The target is a DUF7674 family protein from Chitinophagaceae.

Target sequence: MLNQYEVPALIADEFPEIREPLAKLSNNGNITKVVEVFARYTEENVHDHNLHIVEKCMKLADRIYVKGNEIVKNAIENVFIFSFSTMRHLCNRVEWRIIQARIPVTLYSTYIKQVNHSED

Starting antibody Fv, numbered sequentially along each chain: VH: EVQLVESGGGLVRPGRSLRLSCTVSGFKRSMPIISWVRQAPGKGLEWISFINSKKYGGTKEYAASVKGRFTISRDDSKNIAYLQMNSLKTEDTAVYYCTRNKTGPGLPDIPIGMDVWGQGTTVTVSS VL: DIQMTQSPSSLSASVGDRVTITCRTSQDNDDLLAWYQQKPGKAPKLLIFDDTILKTGVPSRFSGSGSGTVFTLTISSLQPEDFAAYYCQQNDPTTLTFGQGTRLEIK

Predicted complex (target, then binder):
């Protein structure tokens, strides 16, 4: 299983432009803040219409979610997947349909459960 | 889980006032976004008003058909939302529902659907 | 204000039929659409929100689609319990307008 200390390097290797903020976090195991940096980067790319980058973000988030331990899975759920509602509002309906088609089923099914129970 | 119960409906003459209450229970953190929706006999649904959660400013919106006559308010200490209906007209005759508006994760002030409904309270405005 | 127009106003169909109800908005303002079912003497029930997302417990025979100003609710194989009134609703942060409704009746 992938642990919270391995995740920053995985993200930084795929997305070098956020390597510096991730490096500041890498030694203390604060997976919530690591995934926040990743989610904000993904949101920026949704806003900027960088669909290739967004797809790469979704694929990496899915890999981290599927292979991660409980702490890592919870961070992806509570930070990255949680931000899908924000991503929807950073683009128009047409753009969202394109992005939605690129979200792996495991992440999107989790989002569906979240939004159905968001008032709980 | 979340439950809404309307009260205060009744028979009133045109030009009079009536106050409806919506008692909210079963929520976990704070009293949610509340809407009022009415349905005249044999007619469709008409949204009337909503009030946002107090945490996000408690902003109020009204349908044009009631603006200036109806006032929505909330008392979060009692878990009650109110609809003050002034200058009632016969066309205000309807079943009045209160509803909870669902929101998305991370955007708790944006309504996306009315997922909990009360049973309704009947208002009849007649000479 | 946004006007919401449903078609047809009334529809007769048989159990097992595929049924489509259309909602047209007067403006393309990118607001999220919801669909409701209402049976006589009962409060409405949320079926679909965010254009396409099924509320928990709603059967998969229901689906929502559409974009721009035209949106549809589809029932892929009509069941006896589906004979009801159906309403669309847009969720603009300032107004929550309903369509006029569609009555789905048994043929």
């Amino acid at each position: 299983m992938l642990n919270q200390y391995e995740v920053p390097a995985l993200i930084a290797d795929e997305f070098p432009e956020i390597r510096e903020p991730l490096a500041k976090l890498s030694n203390n195991g604060n997976i919530t803040k690591v995934v926040e940096v990743f989610a904000r980067y993904t949101e920026e790319n949704v806003h900027d219409h960088n669909l290739h980058i967004v797809e790469k973000c979704m694929k990496l988030a899915d890999r981290i979610y599927v292979k991660g331990n409980e702490i890592v899975k919870n961070a992806i759920e509570n930070v990255f997947i949680f931000s899908f509602s924000t991503m929807r509002h950073l683009c128009n309906r047409v753009e969202w349909r394109i992005i939605q088609a690129r979200i792996p089923v495991t992440l999107y099914s989790t989002y569906i459960k979240q939004v159905n129970h968001s008032e709980d | 889980e979340v439950q809404l119960v309307e009260s205060g409906g009744g028979l009133v003459r045109p030009g009079r006032s009536l106050r409806l209450s919506c008692t909210v229970s079963g929520f976990k953190r704070s009293m949610p976004i509340i809407s009022w929706v009415r349905q005249a006999p044999g007619k469709g649904l008409e949204w009337i008003s909503f009030i946002n959660s107090k945490k996000y400013g408690g902003t109020k919106e009204y349908a044009a058909s009631v603006k200036g006559r109806f006032t929505i308010s909330r008392d979060d200490s009692k878990n009650i939302a109110y609809l003050q209906m002034n200058s009632l007209k016969t066309e205000d005759t309807a079943v009045y529902y209160c509803t909870r508006n669902k929101t998305g994760p991370g955007l708790p002030d944006i309504p996306i659907g009315m997922d909990v409904w009360g049973q309704g309270t009947t208002v009849t405005v007649s000479s | 204000d946004i006007q919401m127009t449903q078609s047809p106003s009334s529809l007769s169909a048989s159990v097992g039929d595929r049924v489509t109800i259309t909602c047209r908005t007067s403006q393309d303002n990118d607001d999220l659409l919801a669909w409701y079912q209402q049976k006589p003497g009962k409060a409405p029930k949320l079926l679909i929100f965010d254009d396409t997302i099924l509320k928990t417990g709603v059967p998969s025979r229901f689906s929502g689609s559409g974009s721009g100003t035209v949106f549809t609710l589809t029932i892929s194989s009509l069941q006896p319990e589906d004979f009801a009134a159906y309403y669309c609703q847009q969720n603009d942060p300032t107004t929550l307008t309903f369509g006029q409704g569609t009555r789905l009746e048994i043929k």

The structures and binding effects described here are plausible, but all are computed rather than measured.

The first mutant has valine in place of light Ile53 and is predicted to bind more weakly than the starting antibody. In CDR-L2, isoleucine rests against target Ile112 and Val115, whereas valine reaches only Ile112. The extra carbon probably helps span this hydrophobic patch, and isoleucine stays.

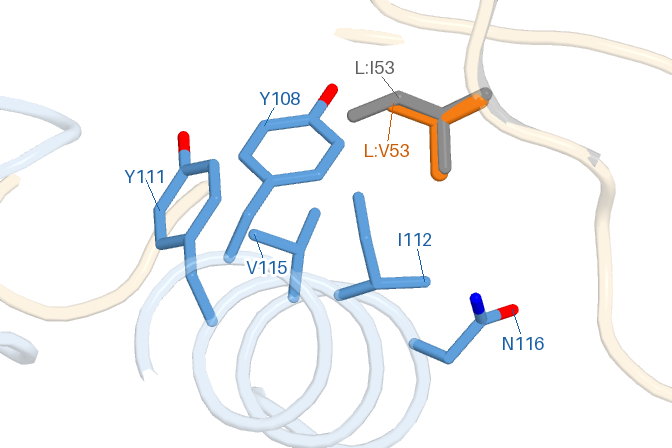
Valine (orange) in place of light Ile53 (gray), with target residues including Ile112 and Val115 in blue. The close-ups each come from a single predicted structure, whose polar contacts are dashed; the discussion ignores those that don't recur across predictions.

Serine in place of light Thr94 leaves predicted binding about the same. Neither residue makes a lasting contact with the target from this CDR-L3 position, and the parent sequence, the best design so far, keeps threonine.

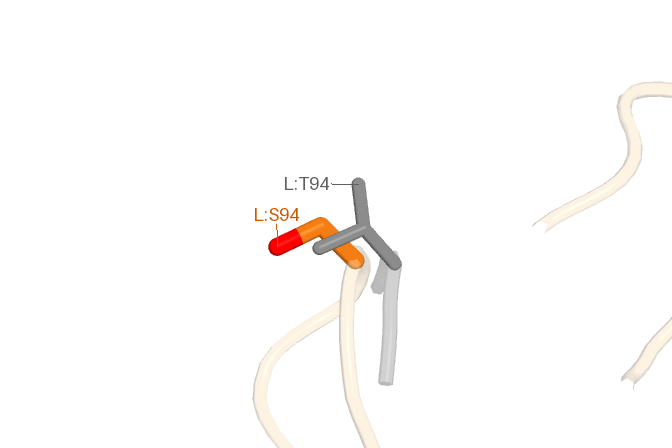
Serine in place of light Thr94, with no target residue near enough to show.

With arginine in place of light Lys55, the mutant scores about level with the parent sequence. The CDR-L2 lysine only grazes target Asn116, while arginine hydrogen-bonds to that residue's backbone. The bond brings no evident benefit, so lysine remains.

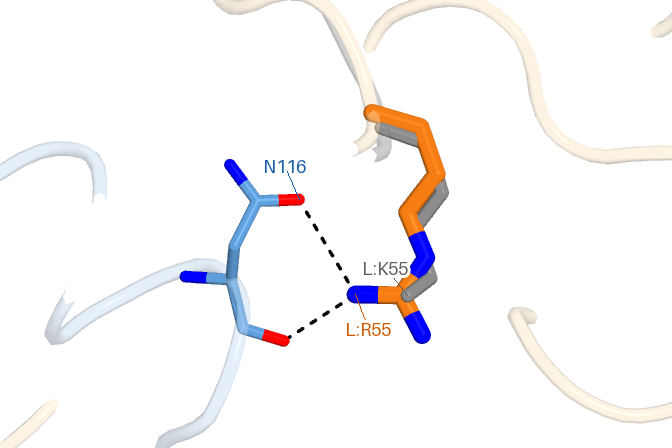
Arginine in place of light Lys55, beside target Asn116.

Proline in place of heavy Thr103, together with tryptophan in place of light Phe49, is strongly disfavored by the calculation. In CDR-H3, Thr103 hydrogen-bonds through its backbone to target Ser118 and Glu119, and through its side chain to Glu119. The framework phenylalanine lies against target Val115 and Asn116. The mutant cannot be placed reliably on the target, so its contacts are unknown. Proline lacks both the backbone NH and the hydroxyl, and tryptophan may be too bulky, so either could be responsible. Neither is kept.

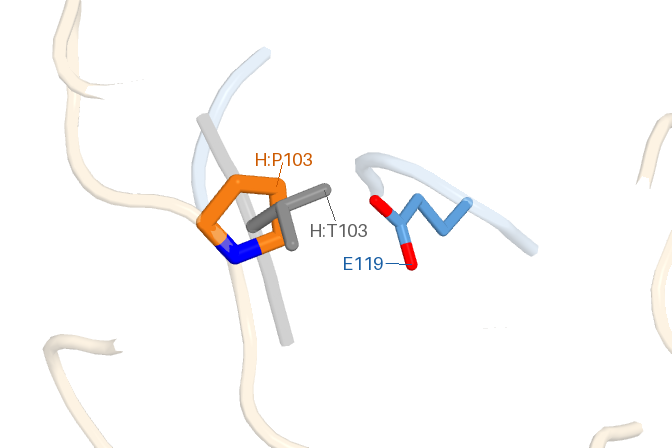
Proline in place of heavy Thr103, with target Glu119.

Methionine in place of light Leu32 makes little difference to the prediction. The CDR-L1 leucine sits against target Arg88 and His89, and methionine retains only His89. Light Asp50 gains a salt bridge to target Arg88, perhaps offsetting the loss. The parent sequence is unchanged.

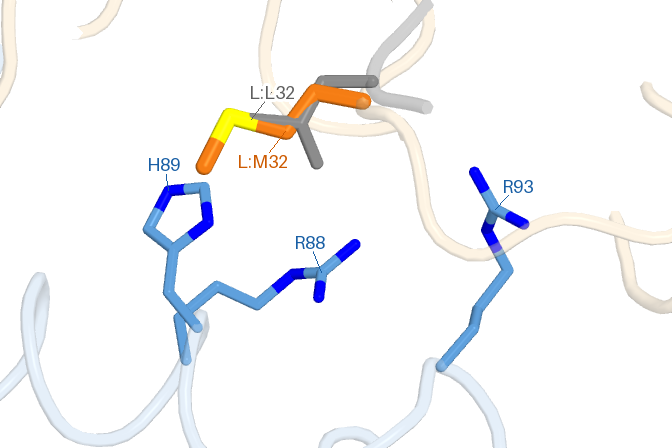
Methionine in place of light Leu32, near target Arg88, His89 and Arg93.

Predicted binding is weaker with threonine in place of light Asp51. This CDR-L2 aspartate forms salt bridges with target Arg93 and Arg97, while neutral threonine merely brushes Arg97. A new bridge from light Asp50 to target Arg88 apparently cannot make up for the missing charge, and Asp51 is retained.

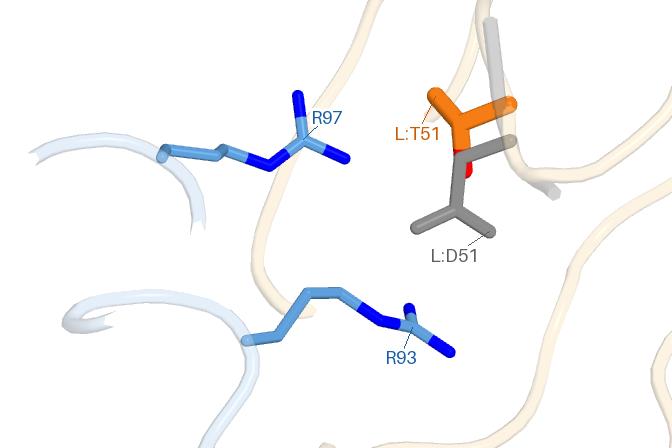
Threonine in place of light Asp51, with target Arg93 and Arg97.

With leucine in place of heavy Gly104, the modelled interface improves. Contact at this CDR-H3 position stays faint, shifting from target Ser85, Val115 and Ser118 to Ser85, Arg88 and Tyr111. The gains appear elsewhere: heavy Lys102 hydrogen-bonds to the backbone of target Ser118, heavy Ile110 meets target His89, and light Asp50 pairs with target Arg88. Replacing a flexible glycine may steady the loop in a shape that suits its neighbors. This mutant becomes the parent sequence.

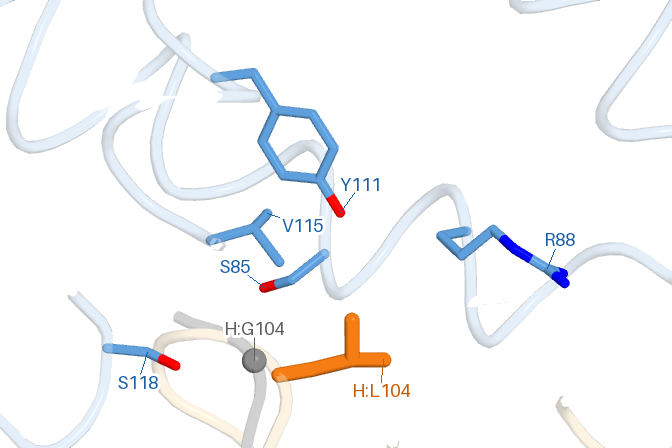
Leucine in place of heavy Gly104, among target Ser85, Arg88, Tyr111, Val115 and Ser118.

A mutant with threonine in place of heavy Asn52 and alanine in place of heavy Pro105 scores below the parent sequence. Position 52, in CDR-H2, has no stable target contact in either form. The CDR-H3 proline nestles among target Phe82, Gln114, Val115 and Ser118. Alanine keeps the backbone hydrogen bond to target Ser85 but packs only against Phe82, and the salt bridge from light Asp30 to target Arg93 disappears. Losing the proline ring is the likelier cause, though the mutations are not tested separately. Both are dropped.

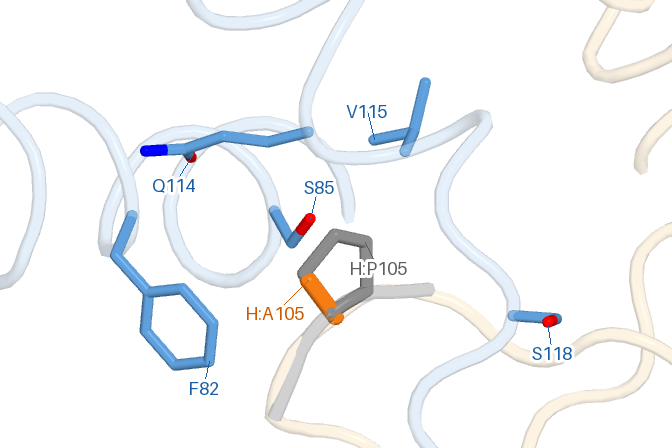
Alanine in place of heavy Pro105, with target Phe82, Ser85, Gln114, Val115 and Ser118.

The modelled interface deteriorates sharply with asparagine in place of heavy Arg100. In the parent sequence, this CDR-H3 arginine lies along target Glu119, hydrogen-bonds to its backbone and forms a salt bridge with target Asp120. Asparagine hardly reaches Glu119. Heavy Thr103 gains a backbone hydrogen bond to that glutamate, but heavy Lys102 loses its bond to target Ser118 and light Asp30 its bridge to target Arg93. The target's acidic tail seems to suit a long, positive side chain, and arginine stays.

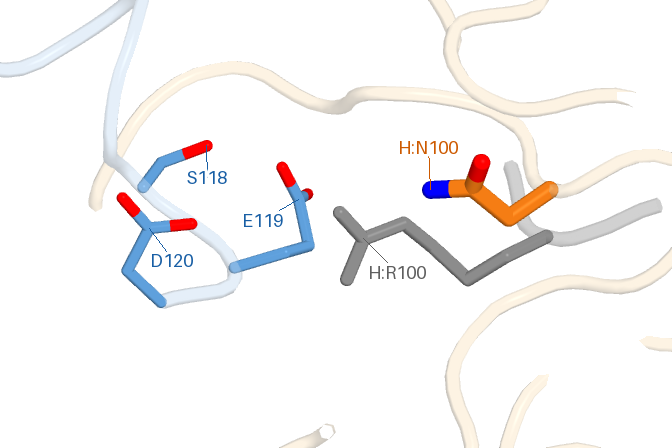
Asparagine in place of heavy Arg100, near target Ser118, Glu119 and Asp120.

Combining asparagine in place of heavy Thr103 with tryptophan in place of light Asp50 makes predicted binding much weaker. Asparagine gives up threonine's hydrogen bonds to target Ser118 and Glu119. In CDR-L2, tryptophan trades the salt bridge with target Arg88 for packing against Arg88 and Val115. Heavy Arg100 and Pro105 also lose packing against target Glu119 and Gln114, respectively, while light Asp28 replaces light Asp30 in bridging to target Arg93. Each mutation removes polar contacts that could matter, and neither is carried forward.

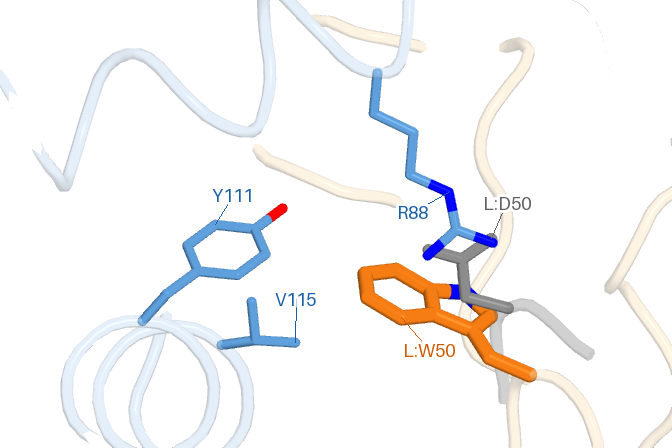
Tryptophan in place of light Asp50, with target Arg88, Tyr111 and Val115.

Histidine in place of heavy Leu107, together with glycine in place of light Leu32, is favored by the calculation. The CDR-H3 histidine preserves leucine's packing against target Ser85 and His89, and adds packing and a hydrogen bond with target Thr86. Light position 32 only skims target Arg88 and Arg93, before and after. Light Asn29 gains a backbone hydrogen bond to target Arg93 as light Asp30 loses its salt bridge there, and heavy Pro105 loses its bond to target Ser85 and its packing against Gln114. A polar ring plausibly suits this polar stretch of helix, but glycine may also help by letting CDR-L1 adjust. Both mutations enter the parent sequence.

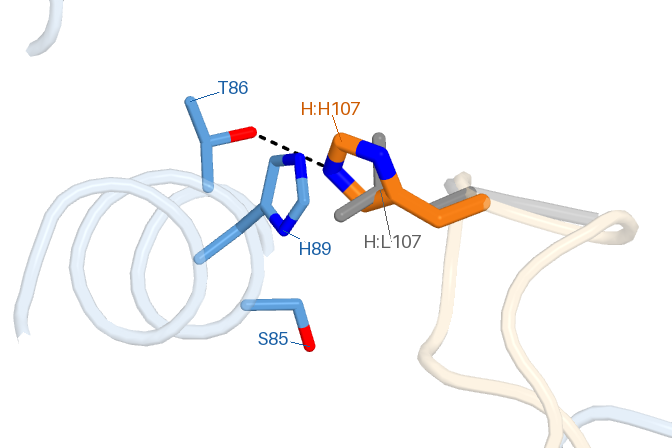
Histidine in place of heavy Leu107, beside target Ser85, Thr86 and His89.

The calculation is essentially indifferent to lysine in place of heavy Ser53. The CDR-H2 serine has no persistent target contact, whereas lysine forms a salt bridge with target Glu119, which heavy Thr103 now also leans against. The contacts do not explain the lack of gain. Serine is retained.

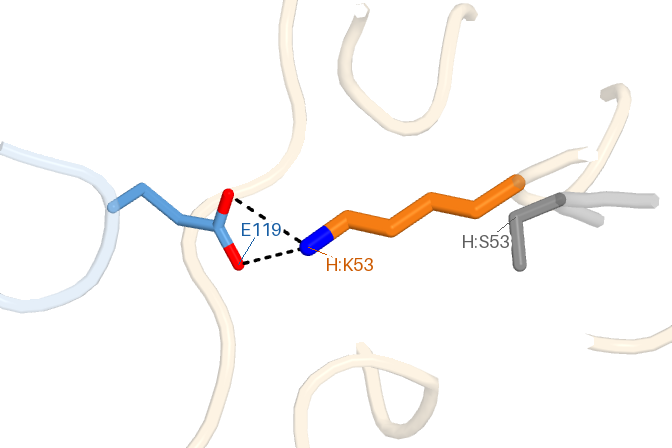
Lysine in place of heavy Ser53, with target Glu119.

With leucine in place of light Phe49, the antibody is predicted to bind more tightly. Phenylalanine presses against target Val115 and Asn116, which leucine scarcely meets. Meanwhile, heavy Lys102 gains a salt bridge to target Asp120, heavy Thr103 packs against target Glu119, and heavy Pro105 recovers its backbone bond to target Ser85. Light Asp30 loses a hydrogen bond to the backbone of target Arg93. A smaller framework residue may give CDR-H3 room to settle against the target. Leucine joins the parent sequence.

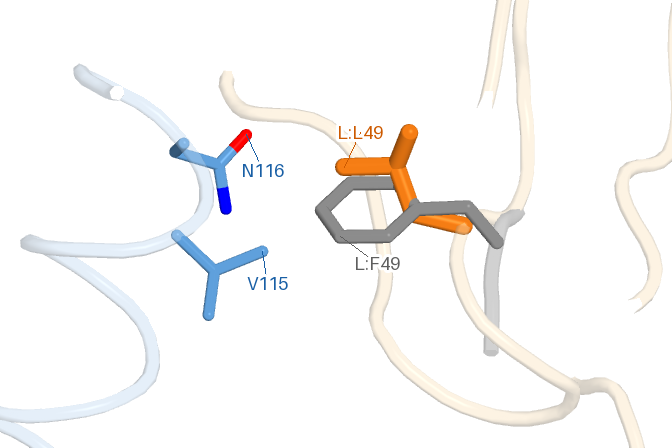
Leucine in place of light Phe49, near target Val115 and Asn116.

A mutant carrying aspartate in place of heavy Asn101 and phenylalanine in place of light Leu49 scores below the parent sequence. The CDR-H3 asparagine lightly touches target Glu119, while aspartate holds no contact. Phenylalanine again packs against target Val115 and Asn116, and heavy Lys102 gains a hydrogen bond to the Val115 backbone. However, heavy Arg100 and Lys102 lose their salt bridges to target Asp120, and heavy Pro105 its bond to target Ser85. The result fits the earlier preference for leucine, and any added cost of an acid near the acidic tail cannot be separated out. Neither mutation is kept.

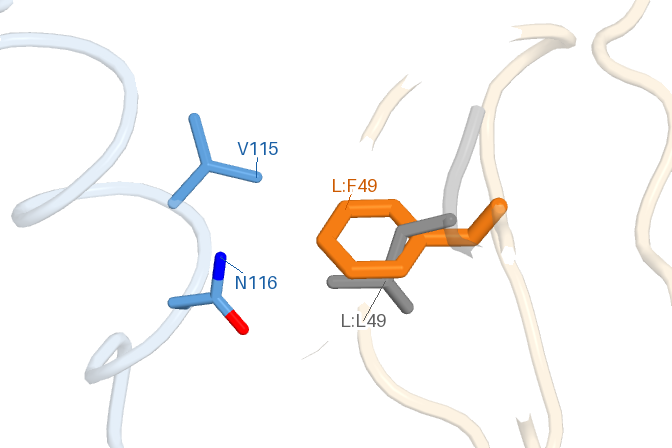
Phenylalanine in place of light Leu49, near target Val115 and Asn116.

The best design overall carries heavy Leu104 and His107 with light Gly32 and Leu49. It scores far above the starting antibody, and its interface is modelled with confidence.

Final sequence: VH: EVQLVESGGGLVRPGRSLRLSCTVSGFKRSMPIISWVRQAPGKGLEWISFINSKKYGGTKEYAASVKGRFTISRDDSKNIAYLQMNSLKTEDTAVYYCTRNKTLPGHPDIPIGMDVWGQGTTVTVSS VL: DIQMTQSPSSLSASVGDRVTITCRTSQDNDDGLAWYQQKPGKAPKLLILDDTILKTGVPSRFSGSGSGTVFTLTISSLQPEDFAAYYCQQNDPTTLTFGQGTRLEIK

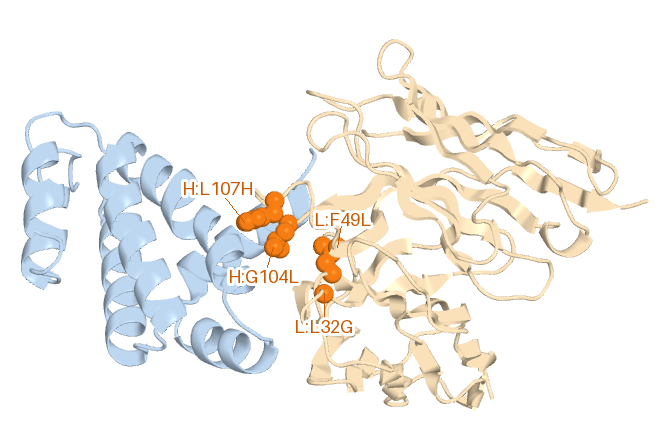
The final complex, with the target pale blue, the antibody pale orange and side chains that differ from the start as orange spheres.

Against this target, the predictions favor a CDR-H3 that meets the tail, Ser118 to Asp120, with long, positive side chains at heavy 100 and 102 and a hydrogen-bonding threonine at heavy 103. Facing the target's helices, they favor leucine over glycine at heavy 104 and, on the evidence of paired mutations, proline at heavy 105 and histidine at heavy 107, the latter alongside glycine at light 32.

On the light chain, the favored pattern is aspartates at 50 and 51 facing target Arg88, Arg93 and Arg97, isoleucine at light 53 spanning target Ile112 and Val115, and leucine rather than phenylalanine at light 49. The predictions argue against removing the charge at heavy 100 or light 51 and against shortening light 53. With less certainty, they discourage replacing heavy Thr103 or putting tryptophan at light 49 or 50. Extra polar contacts from heavy 53 or light 55 bring no clear predicted gain.